A surface built from helices poses a mixed chemical problem: oily side chains lie beside acids and bases, and a binder has to cover the former without stranding or repelling the latter. The target here was the bacterial cell division protein ZapA, and the binder was an antibody Fv. All structures and binding effects were computed, and would need confirming by experiment.

Target sequence: MSNESKNLTVNIYGQDYVLRSTGNQDYINKIADYVNSKMKEIESTGLDASSQQLKIAVLSAMNIADELFQSMDKNSEIITTIEAKGNSFIEYIDDRIKEIESQDKG

Starting design: VH: QVQLKQSGPGLVQPGGSLSITCTVSGFSLSEYRVHWVRQSPGKGLEWLGVILAFGIIKYNTPFTSRLSINKDNSKSQVFFKMNSLQSNDTAIYYCARGEGGGGGGFDYWGQGTLVTVSA VL: DIQMTQSPVILSVSPGERVSFSCRASQSVEFDLHWYQQRTNGSPRLLIKYALVLVSGIPSRFSGSGSGTDFTLSINSVESEDIADYYCQQSKSSPLTFGAGTKLELK

Predicted structure:
Amino acid sequence: MSNESKNLTVNIYGQDYVLRSTGNQDYINKIADYVNSKMKEIESTGLDASSQQLKIAVLSAMNIADELFQSMDKNSEIITTIEAKGNSFIEYIDDRIKEIESQDKG
Amino acid sequence: QVQLKQSGPGLVQPGGSLSITCTVSGFSLSEYRVHWVRQSPGKGLEWLGVILAFGIIKYNTPFTSRLSINKDNSKSQVFFKMNSLQSNDTAIYYCARGEGGGGGGFDYWGQGTLVTVSA
Amino acid sequence: DIQMTQSPVILSVSPGERVSFSCRASQSVEFDLHWYQQRTNGSPRLLIKYALVLVSGIPSRFSGSGSGTDFTLSINSVESEDIADYYCQQSKSSPLTFGAGTKLELK
Repeated sequence: MSNESKNLTVNIYGQDYVLRSTGNQDYINKIADYVNSKMKEIESTGLDASSQQLKIAVLSAMNIADELFQSMDKNSEIITTIEAKGNSFIEYIDDRIKEIESQDKG
Repeated sequence: QVQLKQSGPGLVQPGGSLSITCTVSGFSLSEYRVHWVRQSPGKGLEWLGVILAFGIIKYNTPFTSRLSINKDNSKSQVFFKMNSLQSNDTAIYYCARGEGGGGGGFDYWGQGTLVTVSA
Repeated sequence: DIQMTQSPVILSVSPGERVSFSCRASQSVEFDLHWYQQRTNGSPRLLIKYALVLVSGIPSRFSGSGSGTDFTLSINSVESEDIADYYCQQSKSSPLTFGAGTKLELK
């Protein structure tokens, strides 16, 4: 299924942007809302929104990138834990099957 | 070995200021974030804020106007300052190392600093 | 803010018994739930991160389960050194919030 590119409008930090995207408006708005919240967090540390917009944007991008990398690490740990528990269960079941098979045929 | 060591206990007059220095070892403040948490009988464990590895600071909203967190990476020190203390600010204050971005637990804690605000 | 509710307030058990601590979140925190032990006069000690993951150096008798809003910390055979307060903490949403704790004591 081909998604055609279209113009989507999003407000980021008080300014409207027109983005050409194959995504939908609801998802683009969700991204914008997240970016806006991150920029407001940085502004609240004492930066001036009218004269330091680039610095606020760069620090916000760094904050988002940090969250992304740490989220990837978190997900890896959870998956590894679940896989380890699953392998232990499979190993237990295999041992029980071997015990039953040797008793029944022996 | 990871350690967080906090400056000693404080007695603060109502309306006064609290300053705590958290000195870390076994890890770099340029790579890990440090959280501040307090513990009181009335409110239990309460998160106050965090300073990120690259220096961005986030505060719990009720404390934004009177709390300041800073650090000096070269000295391995994190500085906590709170103004306008009242009796309900009596608590044990902790610094703690953050594990994972925003989503992790606090894997190493300082020994705590008992702060008493006299009535 | 996400409220964390722990129950019961106090658990009284004999050594060797299995014990479970309950923690409920007012809205889903997915797996962003962590468990701490705090002994008398001690600092909190991280036991379980991300609801499920046993922290390195923590005895294997500790385990965590659950996701979303309902979480459980378990000790499969309580030892005397486990006498402490236990706290859950969510990290899904700012501000980070803790439960009020459950005290574990020996009968």

The prefixes H: and L: mark the antibody's heavy and light chains, each numbered sequentially, and unprefixed residues belong to ZapA. At the start, H:F54 and H:I56 in CDR-H2 covered I42, L59, M62, N63 and D66, while L:F31, L:Y50, L:L52 and L:V53 lay along K74, I78, T81 and I82. Salt bridges joined H:R33 to D66, H:K58 to E41, L:D32 to K74 and L:K49 to E77. Each mutant was compared with the baseline, the best design up to that point.

L:Y50D ranked lower than the starting design. The CDR-L2 tyrosine had rested against K74 and I78, and with aspartate the complex could not be placed reliably. A short, charged side chain was probably a poor substitute for a broad ring lying over isoleucine and the hydrocarbon stem of lysine.

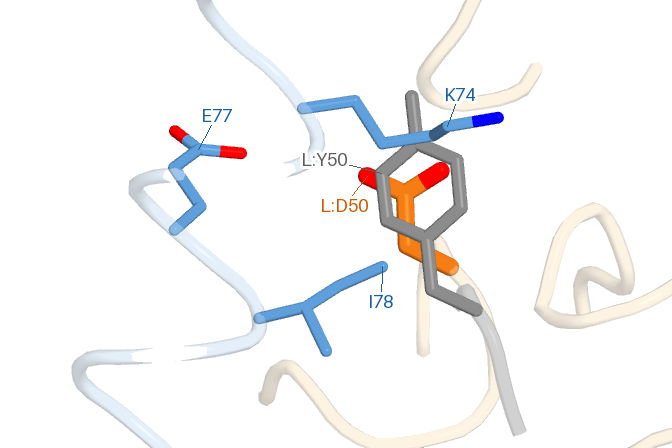
L:Y50D near K74, E77 and I78, with the old side chain in gray, the new one in orange and target residues in blue. These views use one predicted model apiece and draw its polar contacts as dashes; the discussion ignores those that don't recur across predictions.

H:L52K+L:S94L was predicted to strengthen binding and became the baseline. In CDR-H2, the leucine had only grazed N63 and D66, and the lysine sat near the like-charged K38. Position L:94 in CDR-L3 made no lasting contact either way, and H:I56 lost its hold on L59. These contacts did not explain the gain, and neither swap could be credited alone.

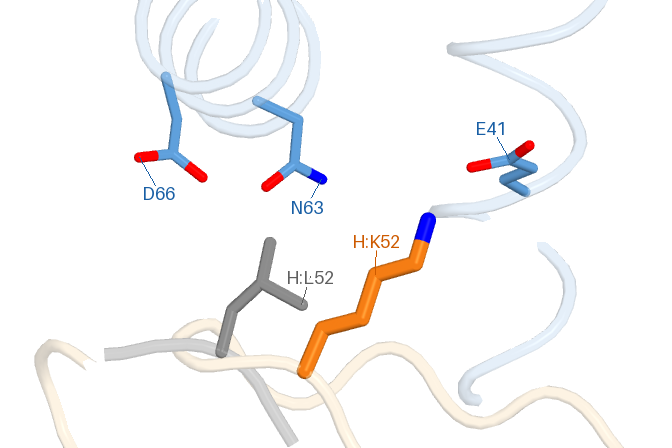
H:L52K with E41, N63 and D66.

With L:L52A, predicted binding was sharply reduced. This CDR-L2 leucine had packed against I82, and the alanine mutant had no dependable binding geometry. A lone methyl group presumably could not reach across to that hydrophobic partner.

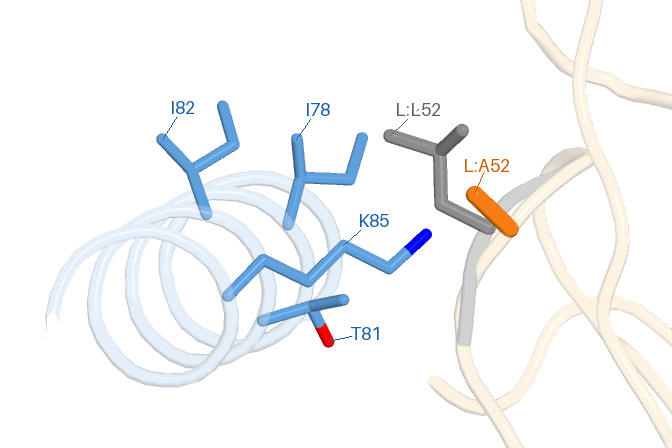
L:L52A beside I78, T81, I82 and K85.

H:F54K came out far behind in the prediction. The phenylalanine had covered M62 and D66, whereas the mutant's placement was uncertain. Lysine might in principle have paired with D66, but the result suggested that the ring's packing was worth more than an opposite charge.

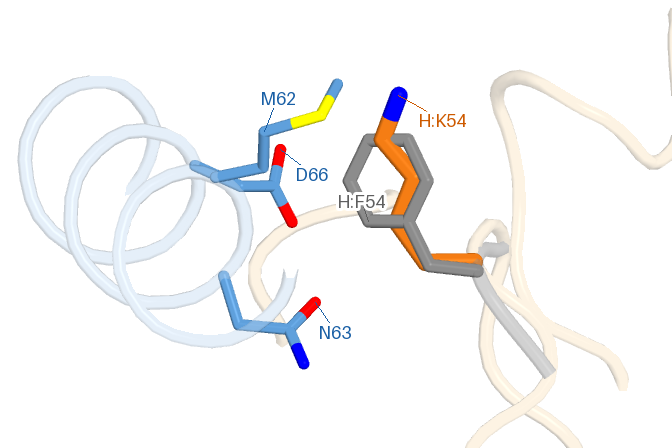
H:F54K, laid onto the earlier design's pose, with M62, N63 and D66.

H:G101D left predicted binding essentially unchanged and was not kept. The CDR-H3 glycine had brushed Q70, and aspartate brushed both Q70 and D73. There seemed to be room for a side chain, but this acid found no productive partner.

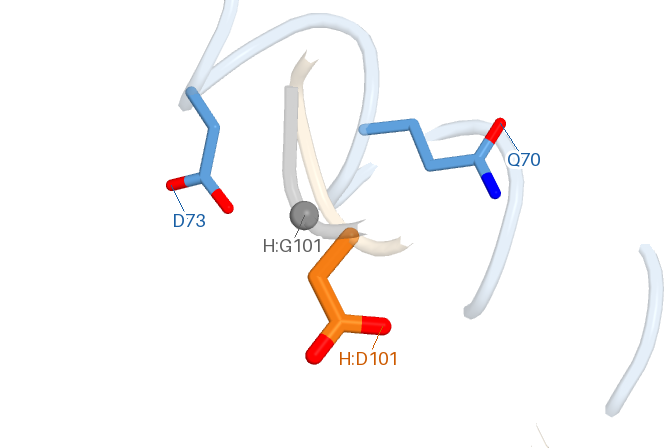
H:G101D near Q70 and D73.

H:I56T ranked about level with the baseline, which stayed in place. Isoleucine had packed against I42; threonine touched E41, I42 and T45, and H:F54 picked up N63. The position evidently tolerated a smaller, polar residue, though the wider contact brought no clear benefit.

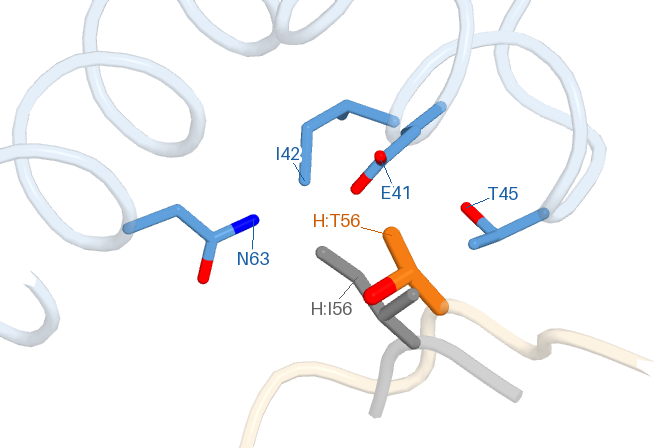
H:I56T among E41, I42, T45 and N63.

For H:F54I+L:K49E, the predicted effect was strongly negative. The swaps removed the ring over M62 and D66 and reversed the charge of the framework lysine paired with E77, and no trustworthy arrangement emerged. Isoleucine covers less surface than phenylalanine, and glutamate could repel E77, so either change might have been responsible.

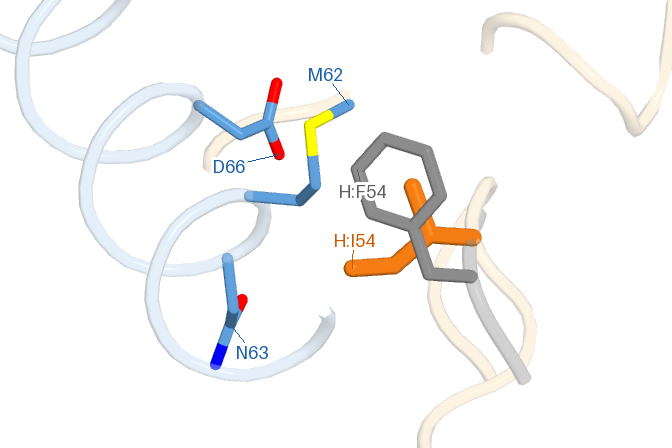
H:F54I with M62, N63 and D66.

L:Y50Q was predicted to weaken binding greatly. Tyrosine's packing on K74 and I78 again gave way to an ill-defined complex. Since neutral glutamine also fared badly, aspartate's charge was unlikely to be the whole problem, and the missing ring was the likelier common cause.

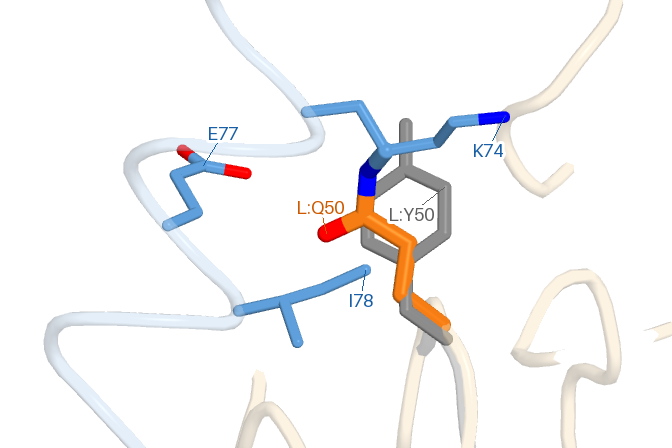
L:Y50Q near K74, E77 and I78.

H:A53L ranked higher and was carried forward. The CDR-H2 alanine had made no consistent contact, while leucine just reached D66 and the neighboring H:F54 gained packing on N63. So light a touch explained little, although the bulkier residue may have helped seat the loop.

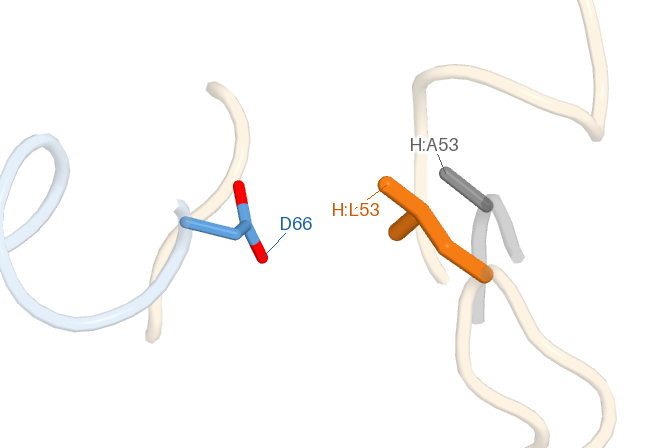
H:A53L beside D66.

L:K92E made no real difference to predicted binding and was dropped. Neither residue at this CDR-L3 position engaged ZapA steadily, which probably explained why even a charge reversal passed unnoticed.

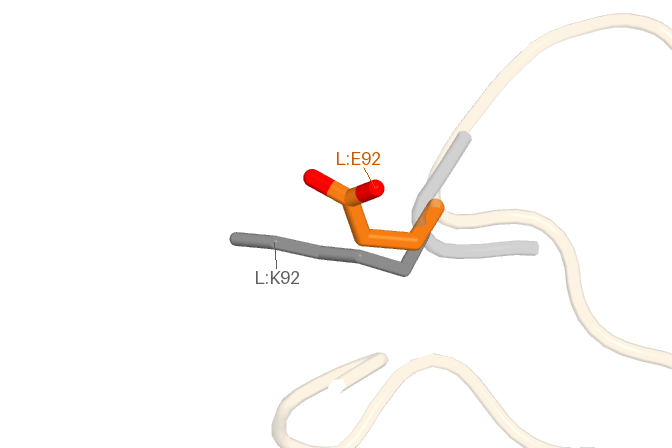
L:K92E, with no target residue close enough to be drawn.

H:I56Q came out ahead in the prediction and joined the baseline. Glutamine kept the packing that isoleucine now made on E41 and I42, and added a hydrogen bond to N63. Its carbon stem and amide tip plausibly suited this partly polar patch, reaching a partner that the shorter threonine had not.

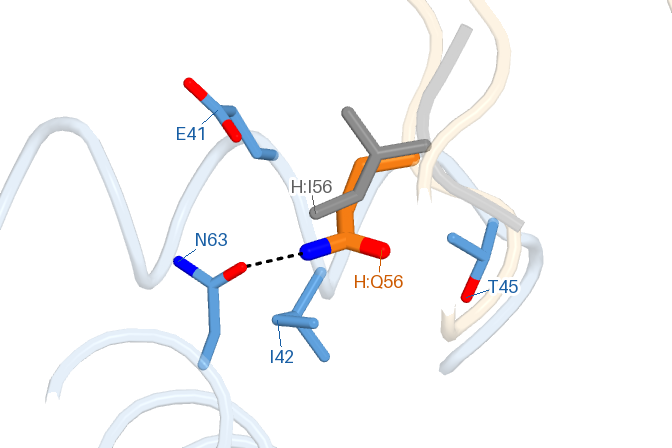
H:I56Q among E41, I42, T45 and N63.

With H:K52G+H:E99I, predicted binding was about the same, and the baseline stood. By then H:K52 had a salt bridge to E41 as well as its awkward neighbor K38, and glycine gave up both. Neither residue at H:99 in CDR-H3 held a contact. Meanwhile H:R33 gained a hydrogen bond to N63 and a salt bridge to D66, and H:L53 packed on D66, so losses and gains may have canceled.

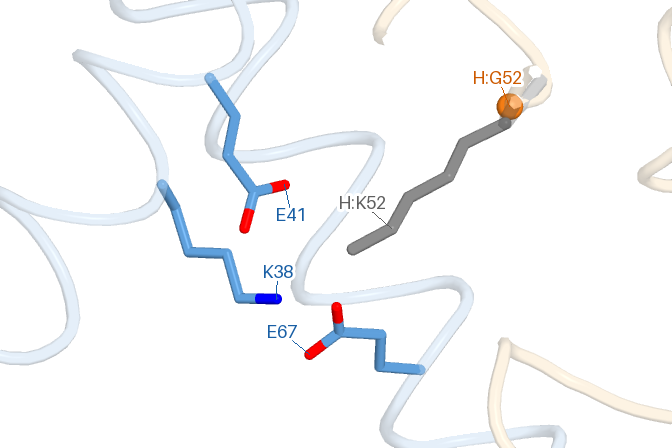
H:K52G with K38, E41 and E67.

H:L53F+H:G101N+L:K49F+L:Y50F ranked far lower. H:F53 packed on D66, H:N101 skimmed D73, and L:F50 preserved the ring contact with K74 and I78. However, L:F49 could not replace the salt bridge to E77, and H:F54 lost contact with I42 while H:Q56 gained T45. The broken ion pair was a reasonable suspect, though the swaps could not be separated.

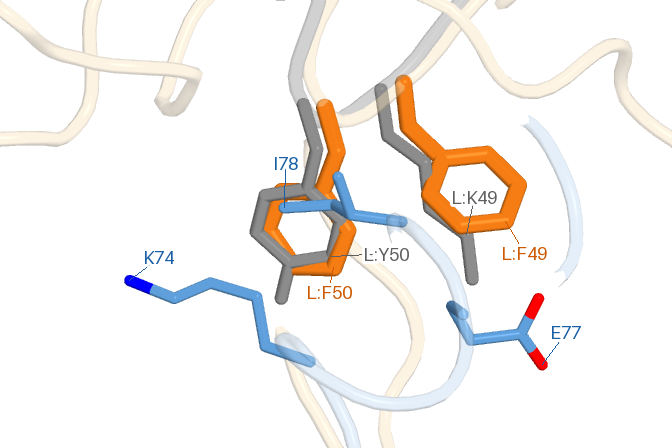
L:Y50F and L:K49F near K74, E77 and I78.

The predicted effect of H:Q56L+L:D32W was heavily negative. Leucine kept E41 but lost I42 and the hydrogen bond to N63. In CDR-L1, tryptophan packed on S71 and K74 in place of aspartate's salt bridge to K74. H:K52 also left E41 and K38, and H:F54 left I42. Extra CDR-L2 packing and a renewed H:R33 bridge to D66 apparently did not make up for these losses.

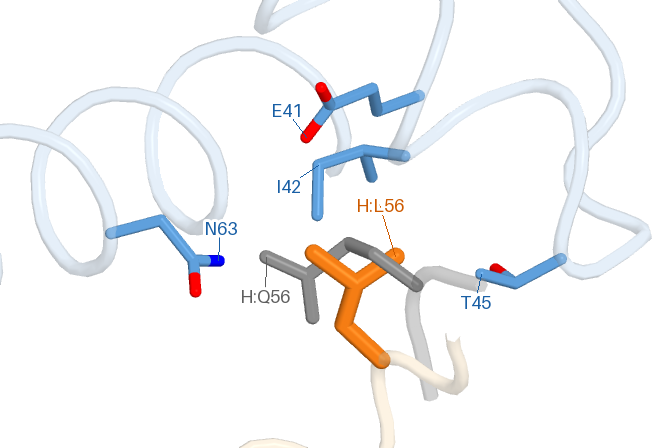
H:Q56L with E41, I42, T45 and N63.

H:G55R was predicted to weaken binding. The CDR-H2 glycine had hardly touched T45, whereas arginine hydrogen-bonded to its side chain and backbone and packed on L47 and L59. H:R33 and the H:F54 backbone gained polar contacts too. Yet H:K52 and H:Q56 both lost E41, and H:F54 lost I42, suggesting that the large side chain won its contacts by displacing more useful ones.

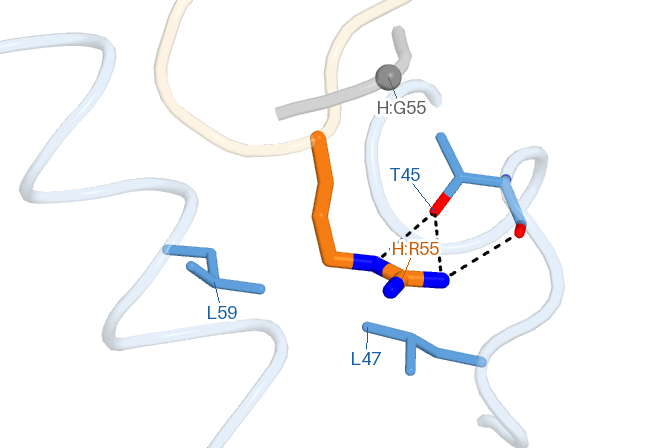
H:G55R against T45, L47 and L59.

H:I57V+H:E99I+H:G101P+L:L54S improved predicted binding and became the baseline. Where glycine had only brushed Q70 and D73, proline packed on Q70, S71 and K74, and it may also have stiffened CDR-H3. The other swapped positions had no stable contact before or after. H:R33 regained D66, L:L52 added T81 and L:V53 added I78. Proline offered the most direct explanation, but it was never tested alone.

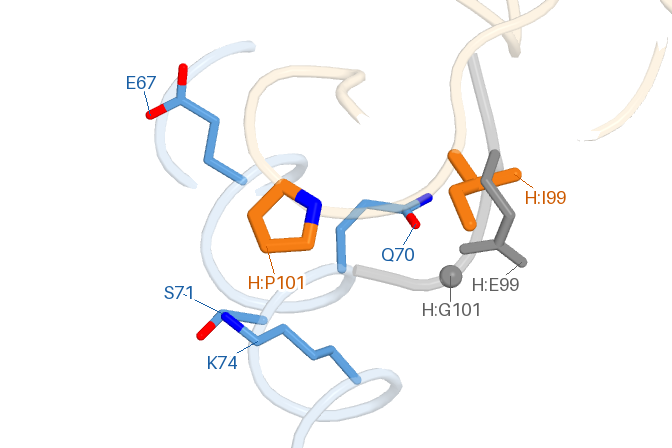
H:G101P and H:E99I with E67, Q70, S71 and K74, the old binder laid onto the new pose.

That mutant was the best overall and ranked far higher than the start, with a moderately confident predicted interface. It carried H:L52K+H:A53L+H:I56Q+H:I57V+H:E99I+H:G101P+L:L54S+L:S94L.

Final design: VH: QVQLKQSGPGLVQPGGSLSITCTVSGFSLSEYRVHWVRQSPGKGLEWLGVIKLFGQVKYNTPFTSRLSINKDNSKSQVFFKMNSLQSNDTAIYYCARGIGPGGGGFDYWGQGTLVTVSA VL: DIQMTQSPVILSVSPGERVSFSCRASQSVEFDLHWYQQRTNGSPRLLIKYALVSVSGIPSRFSGSGSGTDFTLSINSVESEDIADYYCQQSKSLPLTFGAGTKLELK

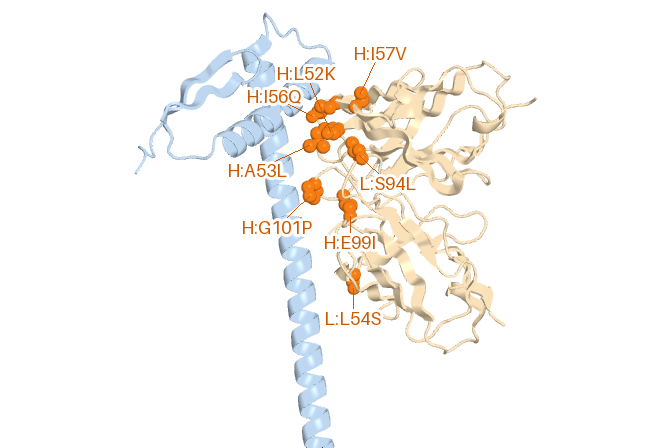
The whole final complex, with ZapA in pale blue, the binder in pale orange and side chains that differ from the start as orange spheres.

The predictions favored a binder that covered two hydrophobic patches on ZapA. One took an aromatic ring at H:54, over I42, L59, M62 and N63. The other took a ring at L:50, over K74 and I78, and a leucine-sized side chain at L:52, against T81 and I82, flanked by L:F31 and L:V53. Around them, the best design placed bases at H:33, H:52, H:58 and L:49 to meet D66, E41 and E77, and an acid at L:32 to meet K74, although none of these pairs was tested in isolation.

Leucine at H:53 and glutamine at H:56 each helped the prediction on its own, even though the glutamine's hydrogen bond to N63 was absent from the final model. Proline at H:101 belonged to a favored combination. The predictions argued against replacing the rings with non-aromatic residues, shrinking L:L52 or crowding H:55 with arginine and, more tentatively, against giving up the salt bridges to E77 and K74 for bulk or an opposite charge.